The target was enterobactin synthase component D from Hyphomicrobiales. Its site spanned helices, a strand and adjoining loops, and mixed acidic with hydrophobic residues. The binder was a nanobody.

Target sequence: MSLLATLFEPGVGVATADPSRPAASLYPAEEAFVSHAVEQRRREFAIGRDCARMAMRTLGIPAQAVPAGGDRAPIWPDGIVGSISHCDGLCGAVVARRAHGFRSLGLDIEPASPLDDDLMDAICTGQEIDWLEALPACQSGLMARAIFSAKETVYKTQYPLSGQLIDFHAVSIRLDMAAARFAATFHVNASPFRVDEQLQGRFAIDAGFIVTAMALKSVQAKTARQEFTTWA

Starting nanobody: EVQLVESGGGLVQPGGSLRLSCTTSTSSFSLYNMGWYRQAPGKQRELVASITTSGRTNYADSMKGRFTISRDNARNTVFLEMNNLTTEDTAVYYCNARRPVFSFGLEEYWGQGTQVTVSS

Backbone model:
């Protein structure tokens, strides 16, 4: 069972790939994004698009181009939402149909290694640093990387809906290690998301990777705040 | 685009002192980790000192006690105070600015460098 498959509910198409394998040729619409890129960046892009097409196939979606926009975000087929992520050793993609109630998906894959200490202040809020400092020293760097990954996933989830280029301190993360879940709290308005709004996600640390995941669904609740309605 | 302009380099006698400064045009200076690197002829560029957005400092072992990095966010400037210089400190000194950016990795900029020469 893939590490990604355990983090998403049924109805989400999931695929992983070994980024060391040859990638298929890009579609012409995809080629424009990497026409001047160095070979490694071109290869990473192609492998990511192969993953996206494999994930789409699991939902019966025909293979087609997934270009990058001027903002570097994937342009999914009509009615499809998704996210692509890779690191050394693992590439992954997730997709879902908007008609099945999915508003957005976020996915981030990181090496399971400590966050560089010099990045801590730029990424983590004071409250997150306080939490990290209360952990055993052998765990704090890895958990900081998990917070970073969760923030990447929140960014990828919110951006298709808000169009906002929020920074790392615009969101704070609380990890629940026992439940393998995280809560993300907004500290800025990024319409449709409001200050103090919380989103829920899942994470796993296994096989040398950290994976964070979020699926935002349509909600028919009295409030837009997450309490228990759209997440497994 | 961020431009970094170093100043304060020059010729100094062994045992002397210099203060390097690096000024940036960006109003976002407070968001960047700043650093000083150096490269002597025939050697690889090496870290001298760095300072985070919150003011935490890090020094290469050979520079501890002699060099001090500091930043002035109001003036968009980072400083390197170098004391008790030896001929082994002769190098081009480079200012560096970096910050993490969502889904883009790391923004990083380098200055053109300023020459420091320590000789009698």
């Amino acid at each position: 069972m893939s590490l990604l498959a355990t983090l998403f509910e049924p109805g989400v198409g999931v695929a992983t790939a070994d980024p060391s394998r040859p990638a298929a040729s890009l579609y012409p619409a995809e080629e424009a994004f990497v026409s001047h890129a160095v070979e490694q960046r071109r290869r990473e892009f192609a492998i990511g698009r192969d993953c996206a097409r494999m994930a789409m196939r699991t939902l019966g979606i025909p293979a087609q181009a997934v270009p990058a926009g001027g903002d570097r975000a994937p342009i999914w087929p009509d009615g499809i939402v998704g996210s692509i992520s890779h690191c050394d050793g693992l590439c992954g993609a997730v997709v879902a149909r908007r008609a099945h109630g999915f508003r957005s998906l976020g996915l981030d894959i990181e090496p399971a290694s400590p966050l560089d200490d010099d990045l801590m202040d730029a990424i983590c809020t004071g409250q997150e640093i306080d939490w990290l400092e209360a952990l055993p020293a052998c765990q704090s760097g890895l958990m900081a990387r998990a917070i970073f990954s969760a923030k990447e996933t929140v960014y990828k989830t919110q951006y298709p809906l808000s169009g906002q280029l929020i920074d790392f301190h615009a969101v704070s993360i609380r990890l629940d290690m026992a439940a393998a879940r995280f809560a993300a709290t907004f500290h800025v308005n990024a319409s449709p998301f409001r200050v103090d709004e919380q989103l829920q996600g899942r994470f796993a640390i296994d096989a040398g990777f950290i994976v964070t995941a979020m699926a935002l669904k349509s909600v028919q609740a009295k409030t837009a705040r997450q309490e228990f309605t759209t997440w497994a | 685009e961020v431009q970094l302009v170093e100043s304060g380099g020059g010729l100094v006698q062994p045992g002397g002192s210099l203060r390097l400064s690096c000024t940036t045009s960006t109003s976002s200076f407070s968001l960047y980790n700043m650093g000083w690197y150096r490269q002597a002829p025939g050697k690889q560029r090496e870290l001298v000192a760095s300072i985070t957005t919150s003011g935490r400092t890090n020094y290469a072992d050979s520079m501890k006690g002699r060099f001090t990095i500091s930043r002035d966010n109001a003036r968009n400037t980072v400083f390197l105070e170098m004391n008790n210089l030896t001929t082994e400190d002769t190098a081009v000194y480079y200012c560096n600015a970096r910050r993490p950016v969502f889904s883009f990795g790391l923004e990083e900029y380098w200055g053109q460098g300023t020459q420091v020469t320590v000789s009698s």

All structures and binding effects described here were computed, not measured. Residues are numbered sequentially along each chain, not by an antibody scheme, and all substitutions were in the binder.

## Trial 1: position 54

The substitution serine 54 to proline replaced a CDR2 residue that hydrogen-bonded to and rested against the target's Asp121. The variant showed a large loss in predicted affinity and was discarded. It could not be placed reliably on the target, possibly because proline's rigid backbone distorted the loop.

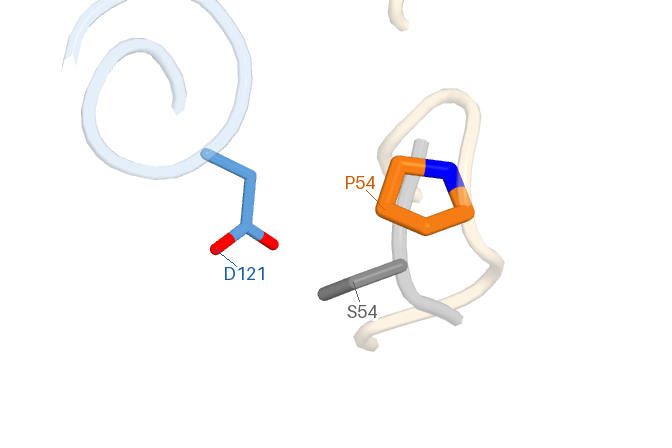
Serine 54 to proline beside target Asp121, with the old side chain gray, the new one orange and target residues blue. These views use one predicted model apiece and draw its polar contacts as dashes; the text goes by what most predictions agree on, which may be fewer bonds.

## Trial 2: position 54

Serine 54 to arginine replaced the same partner of target Asp121. As far as binding went, the substitution was predicted to be beneficial, and it was kept. Arg54 lacked the hydrogen bond but lay against target Asp121 and Ile129, while binder Leu31 gained contact with target Asp167. The longer reach probably helped, as may a positive charge near an acidic helix.

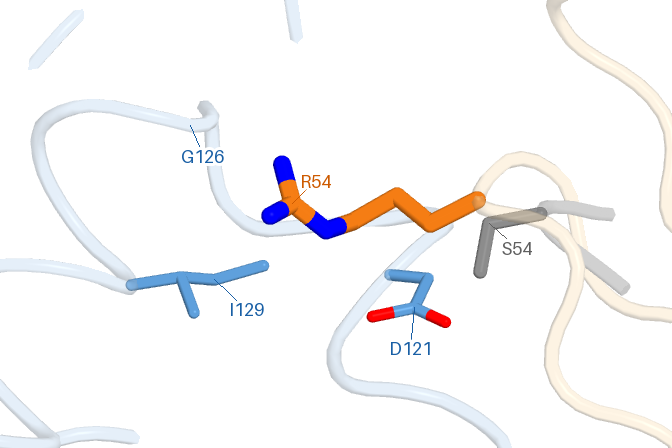
Serine 54 to arginine, with target Asp121, Gly126 and Ile129.

## Trial 3: positions 31 and 54

Leucine 31 to tyrosine, in CDR1, accompanied arginine 54 to tyrosine. Leu31 had touched target Asp167, and Arg54 target Asp121 and Ile129. Modelled engagement fell sharply relative to the best design so far, and both were dropped. The tyrosines preserved those contacts, and Tyr54 added hydrogen bonds involving its own backbone with target Asp121 and the backbone of target Gyl126's position, Gly126. The contacts did not explain the decline, though lost positive charge may have contributed.

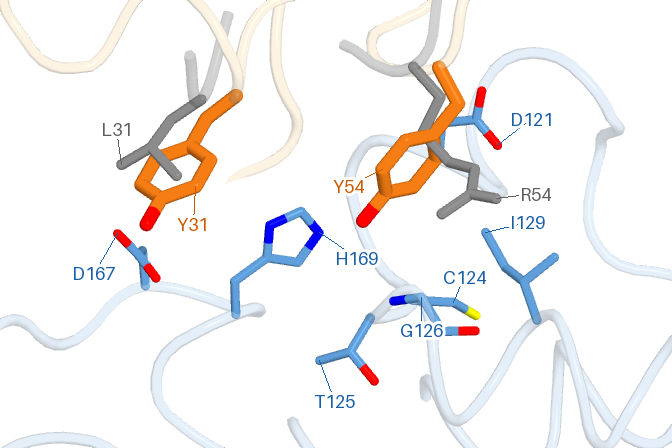
Leucine 31 and arginine 54 to tyrosine, near target Asp121, Gly126, Ile129 and Asp167.

## Trial 4: positions 56 and 102

Arginine 56 to leucine was paired with phenylalanine 102 to proline. In CDR2, Arg56 had formed salt bridges with target Asp117 and Asp121. In CDR3, Phe102 had nestled among target Lys151, Glu152, Tyr155, Ile166, Asp167 and Phe168. The variant lost predicted affinity and was set aside. Leu56 only grazed Asp121, and Pro102 retained just Tyr155, Asp167 and Phe168. Either loss could have been responsible, despite a new salt bridge from binder Arg99 to target Asp167.

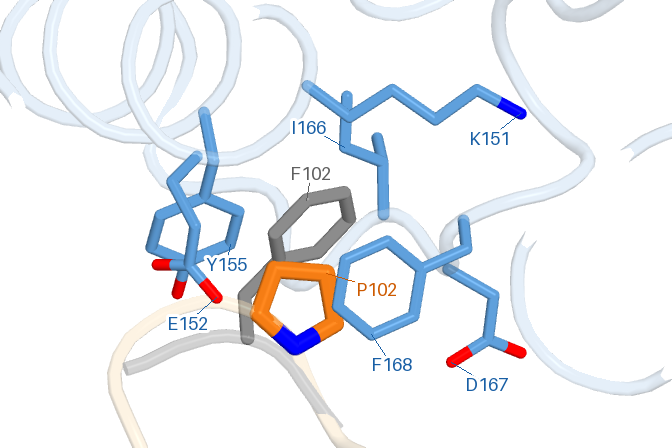
Phenylalanine 102 to proline, among target Lys151, Glu152, Tyr155, Ile166 and Phe168.

## Trial 5: position 104

Phenylalanine 104 to histidine altered a CDR3 residue lying against target Glu110, Phe148 and Glu152. For binding, the change was computed to be beneficial, and it was carried forward. His104 still touched Phe148 and Glu152, and hydrogen-bonded to Glu110 and, through its backbone, Glu152. A polar ring probably suited these acidic neighbours better, although binder Leu31 lost its contact with target Asp167.

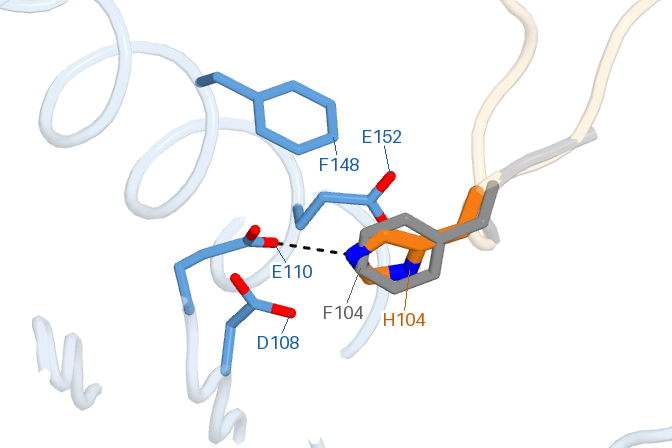
Phenylalanine 104 to histidine, with target Asp108, Glu110, Phe148 and Glu152.

## Trial 6: position 100

Proline 100 to serine replaced a CDR3 residue seated on target Leu119, Ala122, Ile123 and Phe168. Predicted engagement was greatly reduced relative to the best design so far, so proline stayed. Ser100 merely brushed Leu119 and Phe168. A small polar side chain probably covered this hydrophobic patch poorly, and may also have loosened the loop.

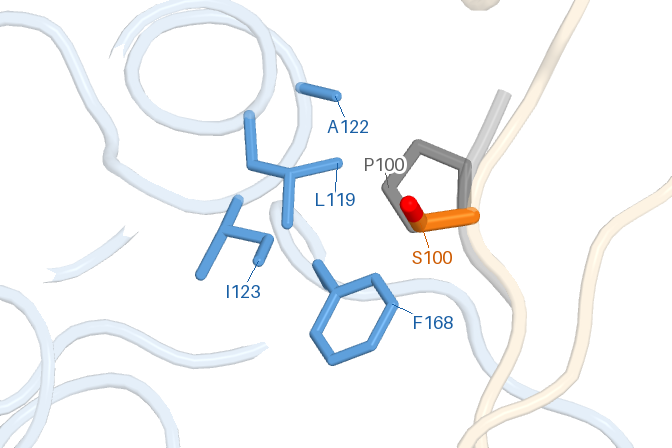
Proline 100 to serine, against target Leu119, Ala122, Ile123 and Phe168.

## Trial 7: positions 103 and 107

Serine 103 to arginine came with glutamate 107 to leucine, both in CDR3. The Ser103 backbone had hydrogen-bonded to target Glu152, whereas Glu107 had no persistent target contact. The variant gained predicted affinity, and both substitutions were kept. Arg103 preserved the bond and reached target Ala73 and Tyr155, and binder His104 gained a hydrogen bond to target Asp108. Leu107 found no lasting partner, which suggested that arginine mattered more, but neither was tested alone.

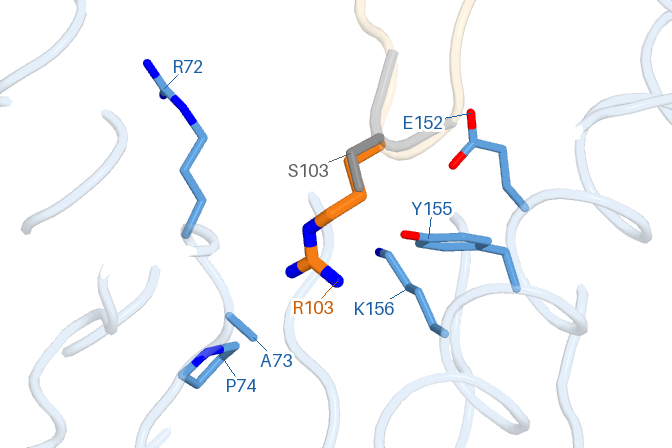
Serine 103 to arginine, near target Ala73, Glu152 and Tyr155.

## Trial 8: positions 53 and 102

Threonine 53 to serine, in CDR2, was combined with phenylalanine 102 to tyrosine. Thr53 had hydrogen-bonded to the target's Asp121 backbone and touched Ala122, while Phe102 occupied the pocket around target Tyr155 and Phe168. In terms of binding, the pair was predicted to be detrimental and was rejected. Ser53 made only faint contact, whereas Tyr102 kept all of phenylalanine's partners. Losing threonine's methyl group or burying tyrosine's hydroxyl could each have carried a cost.

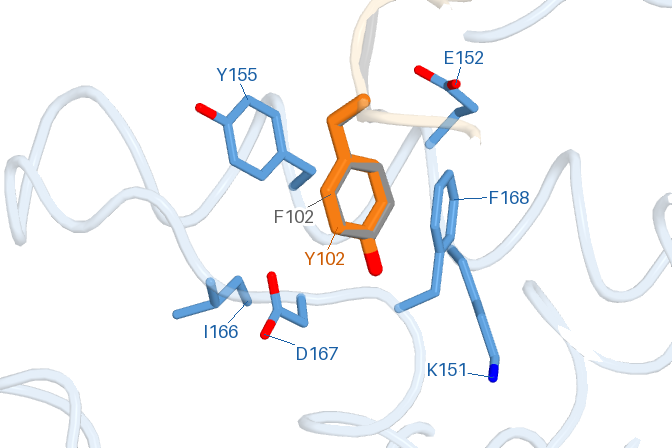
Phenylalanine 102 to tyrosine, among target Lys151, Glu152, Tyr155, Ile166 and Phe168.

## Trial 9: positions 33 and 54

Asparagine 33 to histidine, in CDR1, accompanied arginine 54 to tyrosine. Asn33 had hydrogen-bonded to the target's Asp118 backbone, and Arg54 had touched target Asp121 and Ile129. Computed engagement dropped far below that of the best design so far, and neither was retained. His33 kept the bond and added packing against Asp118, while Tyr54 additionally reached target His169. These contacts left the decline unexplained. Tyr54 was a plausible cause, given trial 3, but was not isolated.

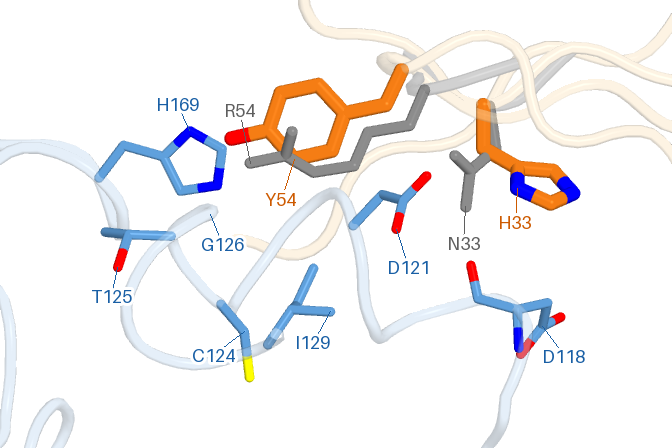
Asparagine 33 to histidine and arginine 54 to tyrosine, near target Asp118, Asp121, Ile129 and His169.

## Trial 10: positions 53 and 100

Threonine 53 to serine was paired with proline 100 to tyrosine. Thr53 had contacted target Asp121 and Ala122, and Pro100 the hydrophobic patch around target Ile123. The variant suffered a large loss of predicted affinity and was discarded. No dependable binding arrangement emerged. Tyrosine may have been too bulky or lacked proline's backbone restraint, although Ser53 could have contributed.

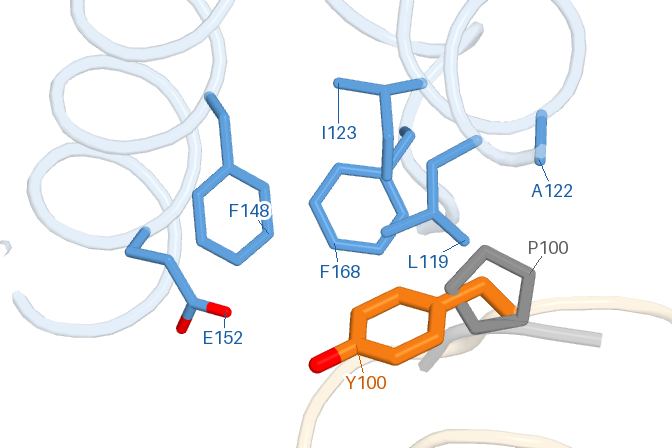
Proline 100 to tyrosine, near target Leu119, Ala122, Ile123 and Phe168.

## Trial 11: position 52

Threonine 52 to phenylalanine changed a CDR2 residue that touched and hydrogen-bonded to target Asp121. As far as binding went, this was modelled as detrimental, and threonine stayed. Phe52 lay against target Asp118 and Asp121 without the hydrogen bond. A nonpolar ring was probably a poor partner for these carboxylates.

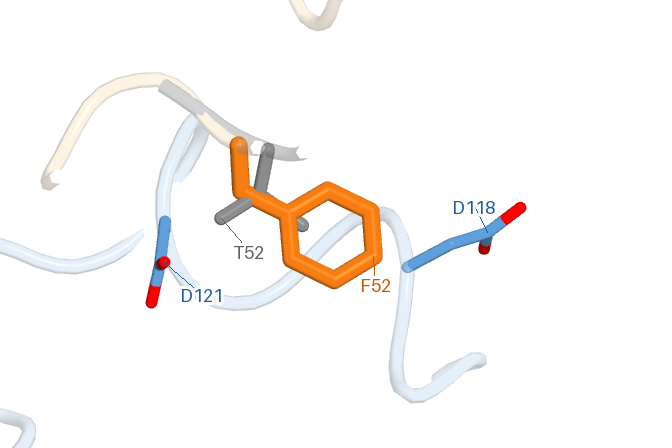
Threonine 52 to phenylalanine, beside target Asp118 and Asp121.

## Trial 12: positions 103 and 104

Arginine 103 to glycine was combined with histidine 104 to glycine. Arg103 had contacted target Ala73, Glu152 and Tyr155, and His104 target Asp108, Glu110, Phe148 and Glu152. Predicted engagement was reduced relative to the best design so far, and the pair was dropped. Only the Gly103 backbone bond to Glu152 and a glancing Gly104 contact there remained. Lost side-chain interactions and greater loop flexibility were both plausible causes.

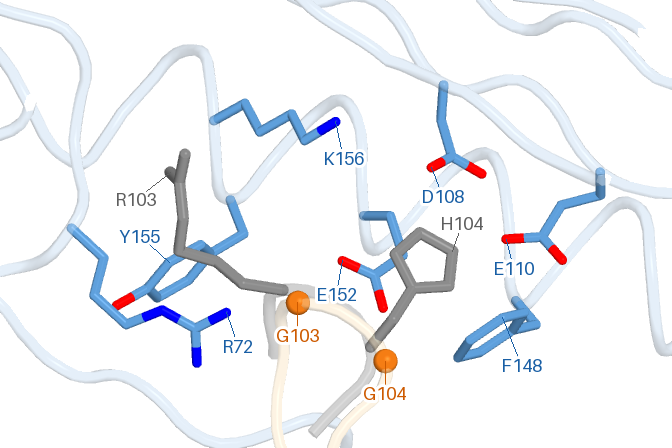
Arginine 103 and histidine 104 to glycine, near target Asp108, Glu110, Phe148, Glu152 and Tyr155.

## Trial 13: position 99

Arginine 99 to asparagine replaced a CDR3 residue that only skimmed target Asp167. The variant showed a large loss in predicted affinity and was not kept. Its position on the target was uncertain. So faint a contact did not explain the effect, although Arg99 may have supported the loop's shape or supplied useful charge.

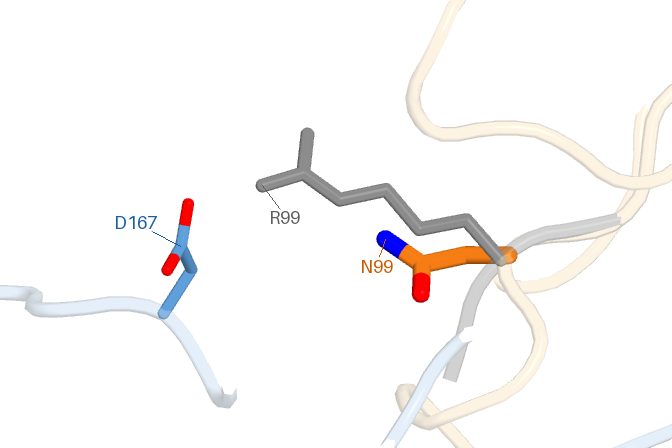
Arginine 99 to asparagine near target Asp167, with the variant overlaid on the earlier design's pose.

## Trial 14: positions 52 and 56

Threonine 52 to arginine came with arginine 56 to lysine. Thr52 had hydrogen-bonded to target Asp121, while Arg56 formed salt bridges with target Asp117 and Asp121 and bonded to the Asp117 backbone. For binding, the pair was predicted to be detrimental and was rejected. Arg52 took over those Arg56 interactions, Lys56 kept only the Asp117 salt bridge, and binder Thr53 lost its hydrogen bond to Asp121 as binder Arg54 gained one. The extra charge seemed to rearrange the network rather than extend it.

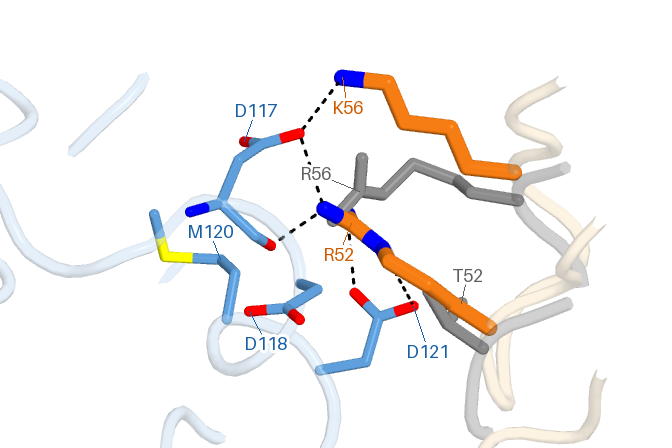
Threonine 52 to arginine and arginine 56 to lysine, with target Asp117, Asp118, Met120 and Asp121.

## The best design and what the predictions favored

The best design came from trial 7 and was predicted to bind far better than the starting nanobody. It carried serine 54 to arginine, serine 103 to arginine, phenylalanine 104 to histidine and glutamate 107 to leucine.

Final sequence: EVQLVESGGGLVQPGGSLRLSCTTSTSSFSLYNMGWYRQAPGKQRELVASITTRGRTNYADSMKGRFTISRDNARNTVFLEMNNLTTEDTAVYYCNARRPVFRHGLLEYWGQGTQVTVSS

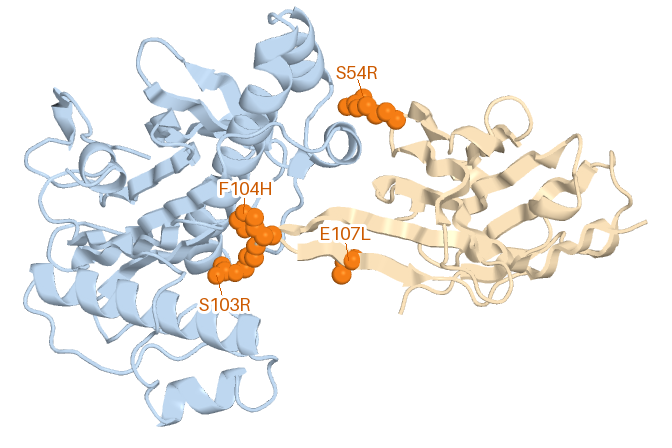
The final complex, with the target pale blue, the binder pale orange and side chains that differ from the start as orange spheres.

Against the target's acidic Asp117, Asp118 and Asp121, the predictions favored polar and positive binder residues: hydrogen bonds from Asn33, Thr52 and Thr53, salt bridges from Arg56 and Arg98, and the long reach of Arg54. In CDR3, they favored compact Pro100 on the hydrophobic patch, aromatic Phe102 in the neighbouring pocket, a long Arg103 beside target Tyr155, and a polar His104 ring facing target Asp108 and Glu110.

Single substitutions argued against phenylalanine at binder position 52, proline at 54, asparagine at 99 and serine at 100. Paired ones cautioned, less conclusively, against serine at 53, tyrosine at 54, replacing Arg56 or Phe102, and glycines at 103 and 104. Overall, the predictions favored side chains matched to the local chemistry over those that simply added contacts.